# Mutations in a nanobody directed at an archaeal DUF357 protein

The target was a DUF357 domain-containing protein from a Thermoprotei archaeon, or possibly one domain of it.

Target sequence: MRPWGTDEERLSRYFNYVEKTIRNIVIKASNDLKAKIEKIIDNARRYYEDAKHYMNLRDYSTSYVCIAYCEGLLDALKLLNLVEVIEE

The binder was a nanobody (VHH) of 120 residues, numbered here sequentially along the chain.

Starting binder sequence: QVQLQESGGGLVQAGGSLRLSCAASGSTVSKYDMDWDRQAPGKQRELVATIFTNGNTFYADSVKGRFTISRDNAKNTVYLQMNSLKPEDTAVYYCNAEKMLGLPESIDYWGQGTQVTVSS

The two are predicted to dock like this:
């Protein structure tokens, strides 16, 4: 990560990464957990949209918090092996 | 694991145009956020333009409307079209490929650079 980047460039790079992750995510868990996992992914998607909203308002600190929380939810599912992200 | 080679630099008069190329090998450019950065003598390196994996672009304020970044996946090459060049655009231009590993973690691959000199 370059130290001379702007908040706008850095957040846009994070948004692209997260959007790609959400688009390519596949639930691996059994049917008894699937609905709960879908709810977690939906919550992550809401935070992703919030992050874009706050960047557009130039509230970069709130935007970073939202996108980090979004990534944390998705990363937790990956660490538990409950989802897989399909590579292009 | 991707190797990048810039070309297309040179001497040009103010108001002129150049197209820089960044040829990639070892991997495909579509898997990376591809950047052009530049560094003038005695100055800090700065971001010029980015084309993200999804095709969206970003431009520094100093080049908006004059420079265009593009990607040709068939040739595995990224371009920087530079129009209305100014002496302030004089710099070594570097190509960069960035792959996010997770927030905030990433890995970067850099080219060797190509010199652009804009005479008044």
């Amino acid at each position: 990560m370059r130290p001379w980047g702007t908040d706008e460039e850095r957040l846009s790079r994070y948004f692209n990464y997260v959007e790609k992750t959400i688009r390519n995510i596949v639930i691996k868990a059994s049917n008894d957990l699937k609905a709960k996992i879908e709810k977690i992914i939906d919550n992550a998607r809401r935070y992703y949209e919030d992050a874009k909203h706050y960047m557009n308002l130039r509230d970069y600190s709130t935007s970073y918090v939202c996108i980090a929380y979004c990534e944390g939810l998705l990363d937790a599912l990956k660490l538990l092996n409950l989802v897989e992200v399909i590579e292009e | 694991q991707v190797q990048l080679q810039e070309s297309g630099g040179g001497l040009v008069q103010a108001g002129g145009s150049l197209r820089l190329s960044c040829a990639a090998s070892g991997s495909t450019v579509s898997k990376y956020d591809m950047d052009w950065d530049r560094q003038a003598p005695g100055k800090q390196r700065e971001l010029v333009a980015t084309i993200f994996t999804n095709g969206n672009t970003f431009y520094a304020d100093s080049v908006k409307g004059r420079f265009t970044i593009s990607r040709d996946n068939a040739k595995n090459t990224v371009y920087l079209q530079m129009n209305s060049l100014k002496p302030e655009d004089t710099a070594v231009y570097y190509c960069n490929a960035e792959k996010m590993l997770g927030l905030p973690e990433s890995i970067d691959y850099w080219g060797q650079g190509t010199q652009v000199t804009v005479s008044s």

The site on the target comprised an N-terminal loop (Arg2 to Gly5), a helical stretch from Glu8 to Lys20, further helical residues including Ile67 and Glu71, and Glu87 near the C-terminus. All structures and effects on binding were computed estimates from structure prediction, and none was measured. Each step mutated the best design so far and was judged against it.

## Step 1: p.Phe58Met and p.Glu98Asp

The binder received p.Phe58Met in CDR2 and p.Glu98Asp in CDR3, and the predicted outcome was a steep decline in binding. Phe58 had rested against target Glu8 and Glu9, while Glu98 had formed salt bridges with target Arg2 and Arg13. The variant could not be placed reliably and was discarded. Either the lost ring or the shorter acid could have been responsible.

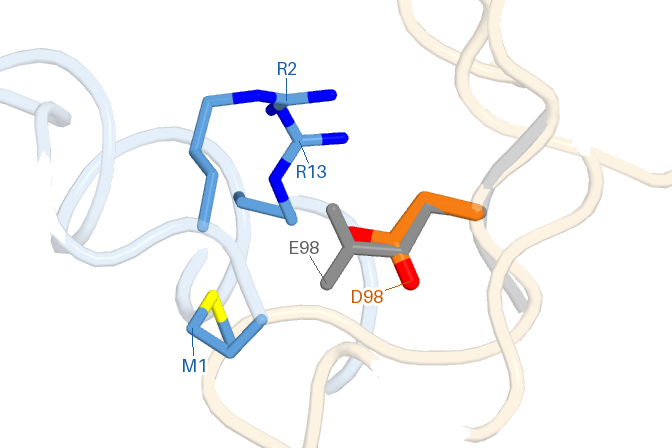
The p.Glu98Asp variant is laid onto the earlier pose, with the old side chain in gray, the new in orange, and target Met1, Arg2 and Arg13 in blue. Each close-up shows one of several predicted models, with close polar atoms joined by dashes; the text counts only contacts that most of the models share.

## Step 2: p.Glu98Asn and p.Leu103His

With p.Glu98Asn and p.Leu103His in CDR3, the binder was expected to bind far less strongly. The first removed a charge paired with the target's arginines, and the second put a polar ring where leucine had lain against target Tyr14, Tyr17 and Glu71. No dependable complex emerged, and the pair was dropped with their separate effects unresolved.

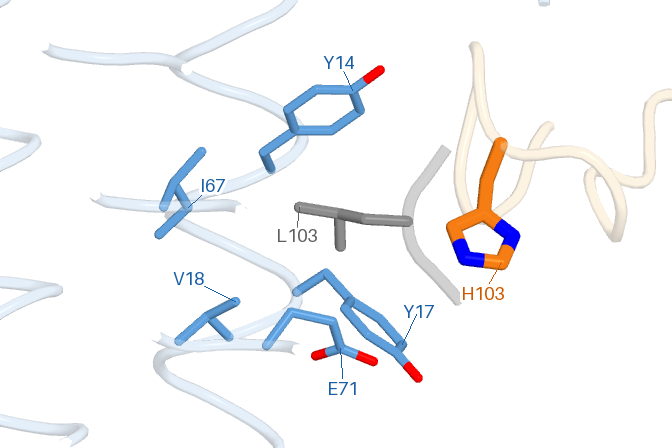
The p.Leu103His variant is laid onto the earlier pose beside target Tyr14, Tyr17 and Glu71.

## Step 3: p.Leu101Tyr

The p.Leu101Tyr form was predicted to grip the target much less tightly. Leu101 in CDR3 had only grazed target Tyr17, yet the tyrosine variant had no trustworthy binding position. So slight a contact did not explain the result, and leucine was retained.

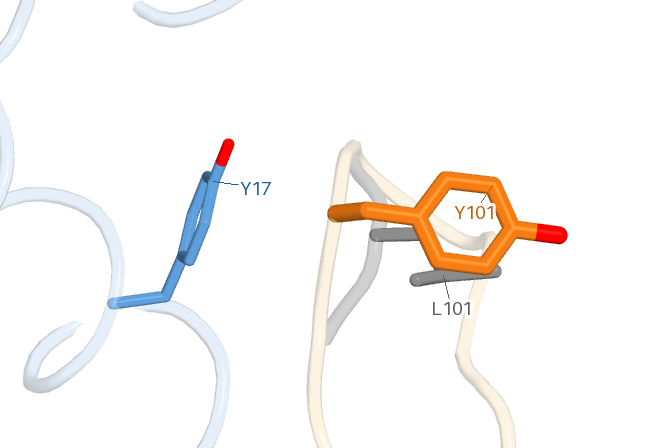
The p.Leu101Tyr mutation is shown with target Tyr17.

## Step 4: p.Phe52Leu

The p.Phe52Leu mutation in CDR2 was predicted to enhance affinity. Phenylalanine had lain against target Ser12, Arg13 and Asn16, whereas leucine touched only Ser12 and Arg13. Binder Thr50 and Thr53 gained hydrogen bonds to target Arg13 and Lys20, respectively, although binder Glu98 lost its salt bridge to Arg2 and Asp33 its bond to Asn16. The smaller hydrophobic side chain may have let CDR2 settle better against the helix. This became the best design so far.

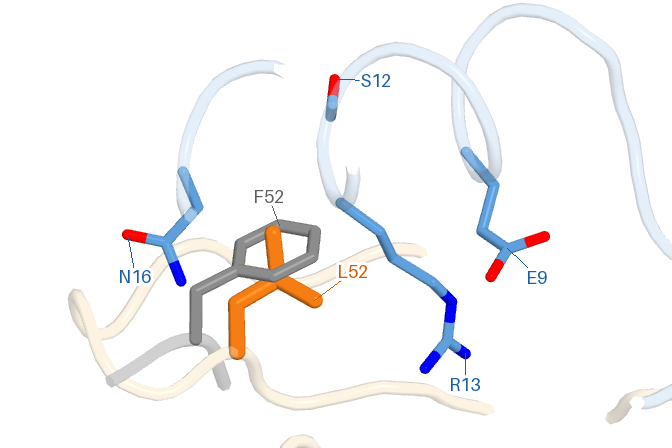
The p.Phe52Leu mutation is shown with target Glu9, Ser12, Arg13 and Asn16.

## Step 5: p.Asp108Asn

The next change was p.Asp108Asn in CDR3, and the computed outcome was an improvement. Aspartate had only brushed target Met1 and Arg2, while asparagine packed against Arg2. Binder Asp33 also regained packing on target Arg13, and Leu47 reached Gly5. The aspartate had formed no salt bridge, so a neutral amide of similar size perhaps fitted more easily. The mutation was carried forward.

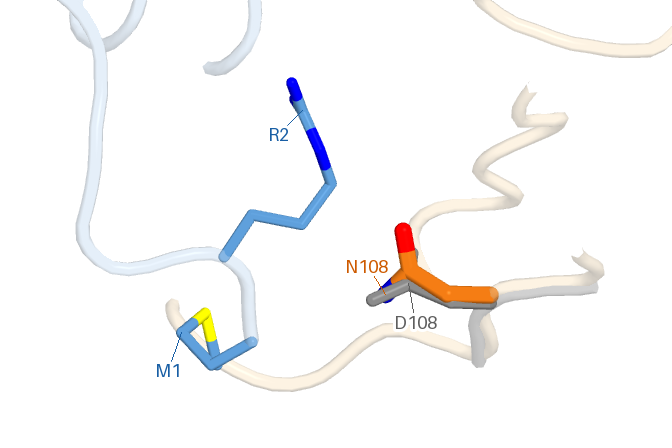
The p.Asp108Asn mutation is shown with target Met1 and Arg2.

## Step 6: p.Thr50Asp

Carrying p.Thr50Asp in CDR2, the binder was expected to bind about as strongly as before. A hydrogen bond to target Arg13 became a salt bridge with added packing, but the new acid lay close to target Glu9, and binder Met100 lost its packing on Arg13. Attraction and repulsion may have cancelled. Threonine stayed.

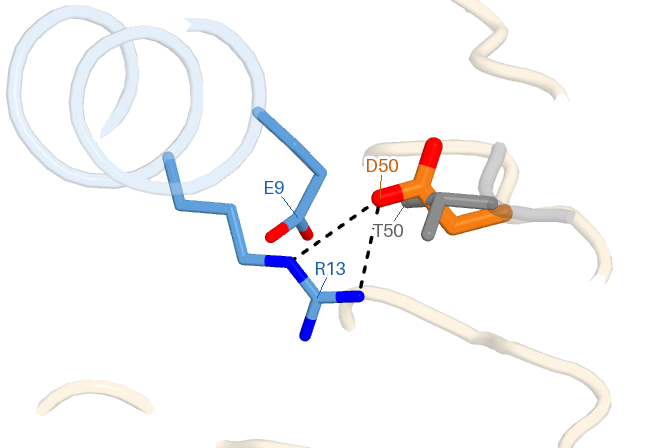
The p.Thr50Asp mutation is shown with target Glu9 and Arg13.

## Step 7: p.Asp35Trp

The p.Asp35Trp form gripped the target less tightly in the prediction. Asp35 in CDR1 had formed salt bridges with target Arg2 and Arg13, despite lying near Glu9. Tryptophan packed against both arginines and target Trp4, while binder Asp37 lost its hold on Trp4. The added bulk apparently could not replace the charge pairing, and the mutation was set aside.

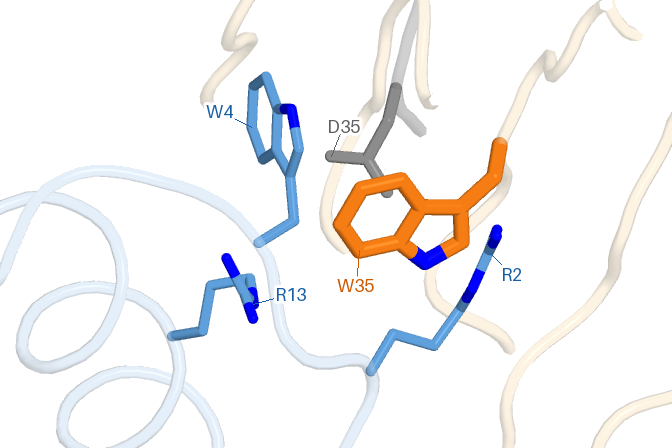
The p.Asp35Trp mutation is shown with target Arg2, Trp4 and Arg13.

## Step 8: p.Leu103Gly

The p.Leu103Gly mutation was computed to be affinity-reducing. Leucine had covered a largely hydrophobic target patch formed by Tyr14, Tyr17, Val18, Ile67 and Glu71. Glycine offered only a backbone hydrogen bond to Glu71, probably a poor exchange for that buried surface. Leucine was kept.

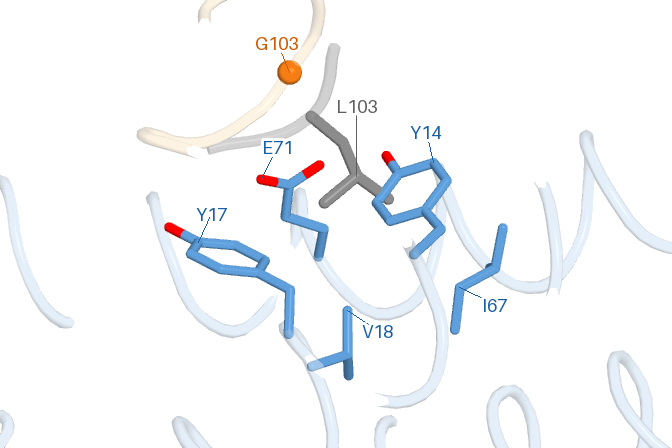
The p.Leu103Gly mutation is shown with target Tyr14, Tyr17, Val18, Ile67 and Glu71.

## Step 9: p.Asp33Asn and p.Gly102Ser

The binder was given p.Asp33Asn in CDR1 and p.Gly102Ser in CDR3, and predicted binding declined sharply. Position 33 traded packing on target Arg13 for a hydrogen bond to Asn16. Position 102, previously just skimming target Tyr17 and Glu71, bonded to Glu71. Losing an acid beside Arg13 may have outweighed the new bonds, but neither mutation was tested alone. Both were discarded.

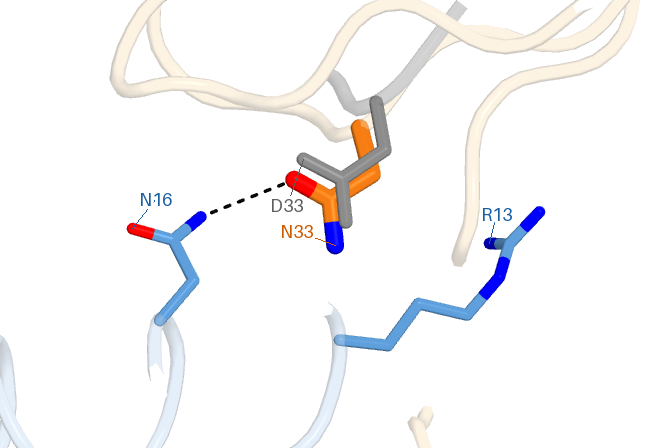
The p.Asp33Asn mutation is shown with target Arg13 and Asn16.

## Step 10: p.Ser106Ile

With p.Ser106Ile in CDR3, the binder was expected to bind less strongly. Serine had scarcely reached target Met1; isoleucine packed against it, but binder Pro104 lost its own contact there. One contact thus replaced another, which left the decline unexplained. Serine remained.

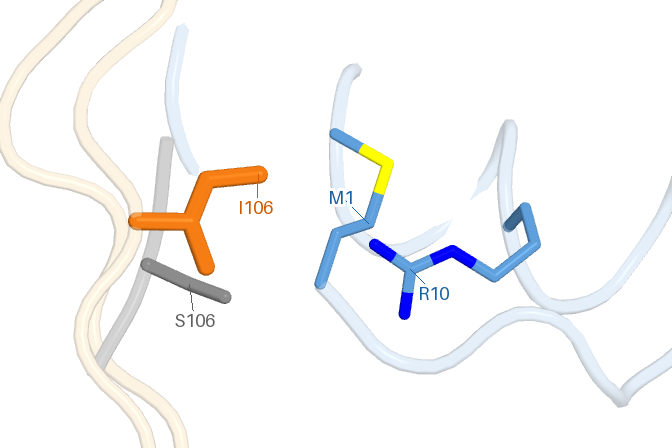
The p.Ser106Ile mutation is shown with target Met1 and Arg10.

## Step 11: p.Thr53Ser

The p.Thr53Ser form was predicted to grip about as tightly as its parent. Both side chains carry a hydroxyl, and this CDR2 position kept its hydrogen bonds to target Asn16 and Lys20. The threonine methyl group therefore seemed dispensable, but the mutation offered no advantage and was not adopted.

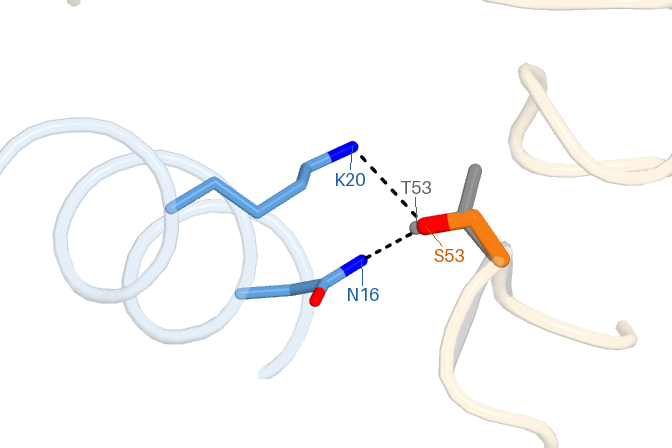
The p.Thr53Ser mutation is shown with target Asn16 and Lys20.

## Step 12: p.Leu52Gly and p.Asn96Asp

Together, p.Leu52Gly in CDR2 and p.Asn96Asp in CDR3 were predicted to reduce affinity severely. Glycine removed the side chain lying against target Ser12 and Arg13, while aspartate added a charge at a position only loosely touching target Arg2. No convincing complex was obtained. A cavity at position 52 was a plausible but unisolated cause, and the pair was dropped.

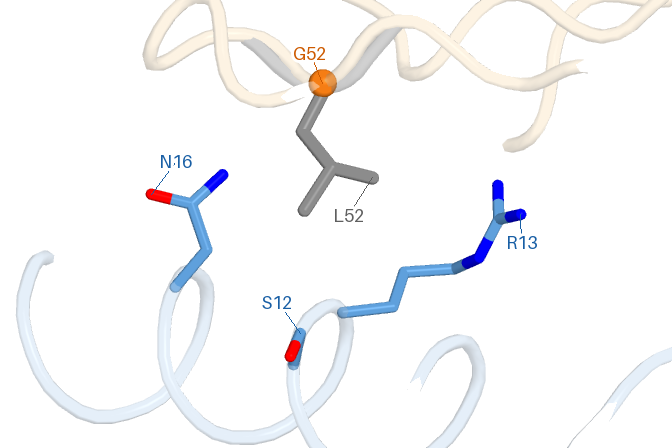
The p.Leu52Gly variant is laid onto the earlier pose beside target Ser12, Arg13 and Asn16.

## Step 13: p.Asp33Ser

The binder next received p.Asp33Ser, and the computed outcome was a large decline. Asp33 had packed against target Arg13 and, in the starting design, had formed a salt bridge with it. The serine variant could not be positioned with confidence. As with the earlier asparagine, the result suggested that negative charge mattered here, and aspartate was retained.

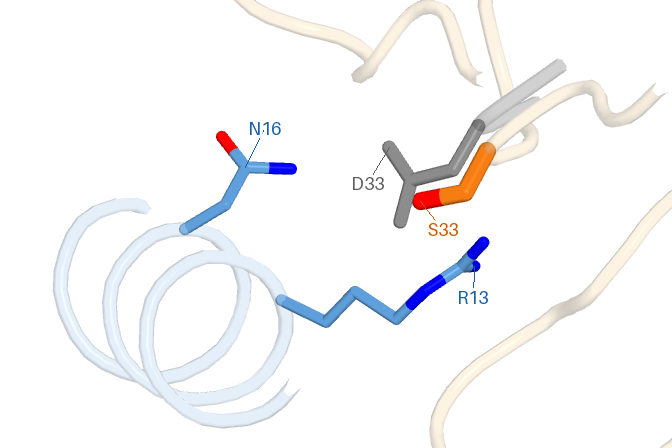
The p.Asp33Ser mutation is shown with target Arg13 and Asn16.

## Step 14: p.Gly102Asn and p.Pro104Phe

With p.Gly102Asn and p.Pro104Phe in CDR3, the binder was expected to bind more strongly. Asn102, like glycine, only skimmed target Tyr17 and Glu71, and Phe104 gave up the proline's contact with target Met1 without finding a stable partner. Between them, binder Leu103 gained a backbone hydrogen bond to target Tyr14. Elsewhere, binder Asp37 moved from target Trp4 to Pro3, and Asp35 no longer lay close to Glu9. The benefit may have come from reshaping the loop, though neither mutation could be credited alone. Both were carried forward.

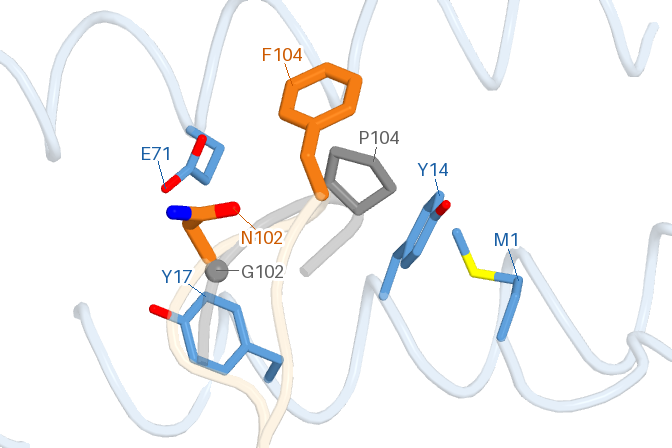
The p.Gly102Asn and p.Pro104Phe mutations are shown with target Met1, Tyr14, Tyr17 and Glu71.

## Step 15: p.Thr53Ser

On this new background, the p.Thr53Ser form was predicted to grip about as tightly as the best design so far. The hydrogen bonds to target Asn16 and Lys20 again persisted, consistent with either small hydroxyl residue sufficing. Threonine stayed.

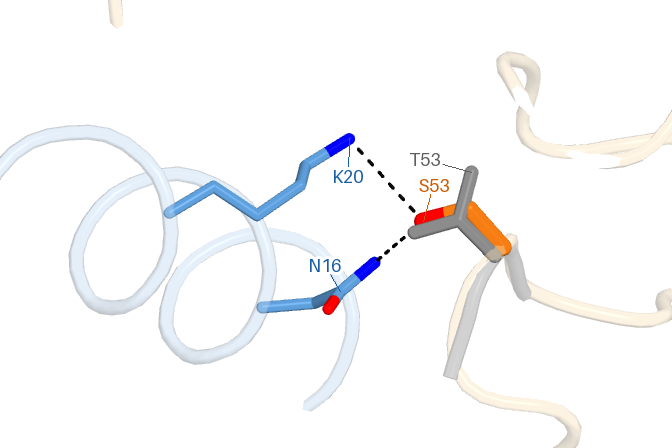
The p.Thr53Ser mutation is again shown with target Asn16 and Lys20.

## Step 16: p.Asn54Gln

The p.Asn54Gln mutation in CDR2 was computed to lower affinity. Both amides packed against and hydrogen-bonded to target Asn16. Binder Asp33 gained a bond to that residue, while Asp37 lost target Pro3. The longer side chain may have shifted the binder, but the contacts gave no clear explanation. Asparagine was kept.

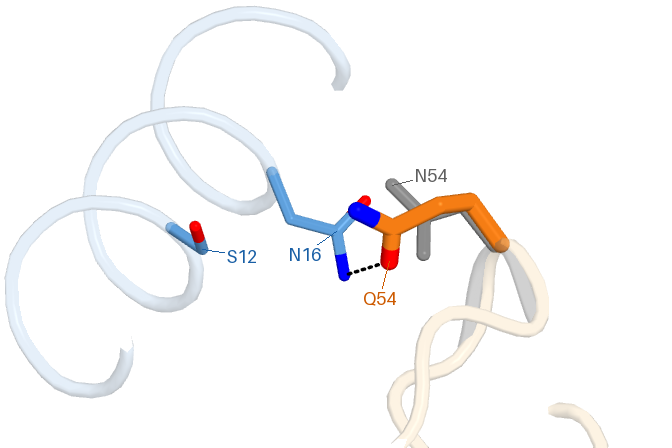
The p.Asn54Gln mutation is shown with target Ser12 and Asn16.

## Step 17: p.Thr53Leu

The change p.Thr53Leu brought a marked decline in predicted binding. Leucine lost the hydrogen bonds to target Asn16 and Lys20 and only grazed Asn16. Binder Asp37 and Leu47 also parted from target Pro3 and Glu9, respectively. Since serine had been tolerated, this polar spot appeared to need a small hydrogen-bonding residue. The mutation was discarded.

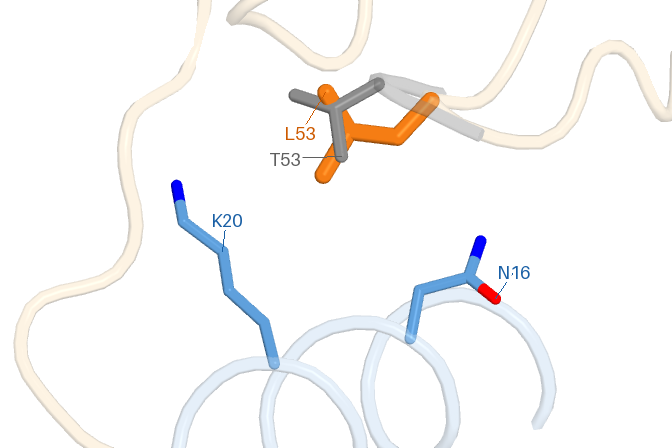
The p.Thr53Leu mutation is shown with target Asn16 and Lys20.

## Step 18: p.Asp35Leu and p.Phe58Leu

Bearing p.Asp35Leu and p.Phe58Leu, the binder was expected to bind less strongly. Leu35 packed against target Arg2 but could not form the salt bridges to Arg2 and Arg13. Leu58 kept target Glu9 and Ser12 but no longer reached Glu8. The lost charge echoed p.Asp35Trp, although either mutation could have contributed. Neither was retained.

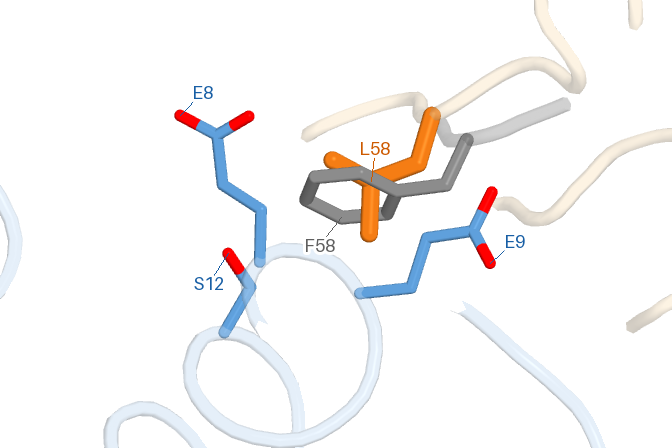
The p.Phe58Leu mutation is shown with target Glu8, Glu9 and Ser12.

## Step 19: p.Leu103Phe

The p.Leu103Phe form was predicted to grip less tightly. The ring extended the packing to target Val18 and Ala68, but the backbone hydrogen bond to Tyr14 disappeared, as did the packing of binder Asp33 on Arg13 and Asp37 on Pro3. With glycine also unfavorable, this patch seemed to suit a medium-sized hydrophobic residue. Leucine remained.

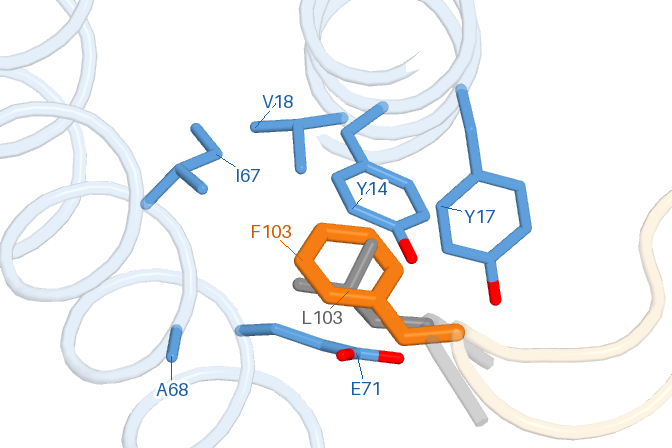
The p.Leu103Phe mutation is shown with target Tyr14, Tyr17, Val18, Ile67, Ala68 and Glu71.

## The final design

The best design overall combined p.Phe52Leu, p.Gly102Asn, p.Pro104Phe and p.Asp108Asn. It was predicted to bind far better than the starting nanobody, and its interface was modelled with confidence.

Final binder sequence: QVQLQESGGGLVQAGGSLRLSCAASGSTVSKYDMDWDRQAPGKQRELVATILTNGNTFYADSVKGRFTISRDNAKNTVYLQMNSLKPEDTAVYYCNAEKMLNLFESINYWGQGTQVTVSS

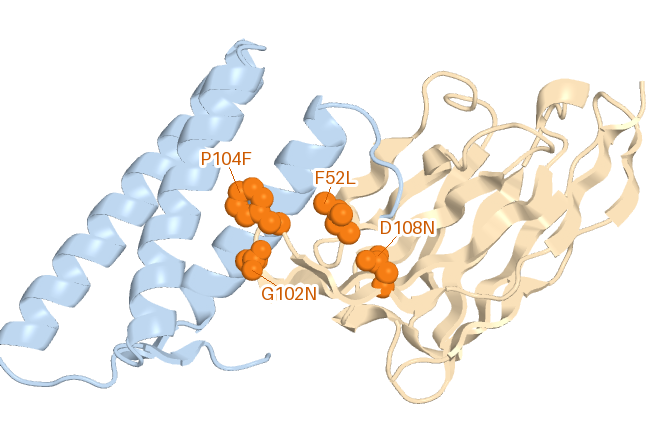
The final complex is shown with the target in pale blue, the binder in pale orange, and side chains that differ from the start as orange spheres.

## What the target wanted from a binder

Around target Arg2 and Arg13, the predictions favored acidic binder residues: Asp33, Asp35 and probably Glu98, which was never mutated alone. More charge was not always useful, since an acid at position 50, near target Glu9, gained nothing, and neutral asparagine was preferred at 108.

Along the target's Glu8 to Lys20 helix, they favored leucine over phenylalanine at binder position 52, threonine or serine at 53, and asparagine over glutamine at 54. Phe58 was replaced only in unfavorable pairs, so its role remained less certain. At the target's Tyr14 and Tyr17 patch, they favored Leu103, flanked by Asn102 and Phe104 as a pair, with Met100 packing alongside.

The predictions argued against removing the CDR1 acids, making position 53 or 106 larger and hydrophobic, placing tyrosine at 101, and replacing Leu103 with either glycine or phenylalanine. Extra packing alone did not reliably improve predicted binding, particularly when it cost a salt bridge or hydrogen bond.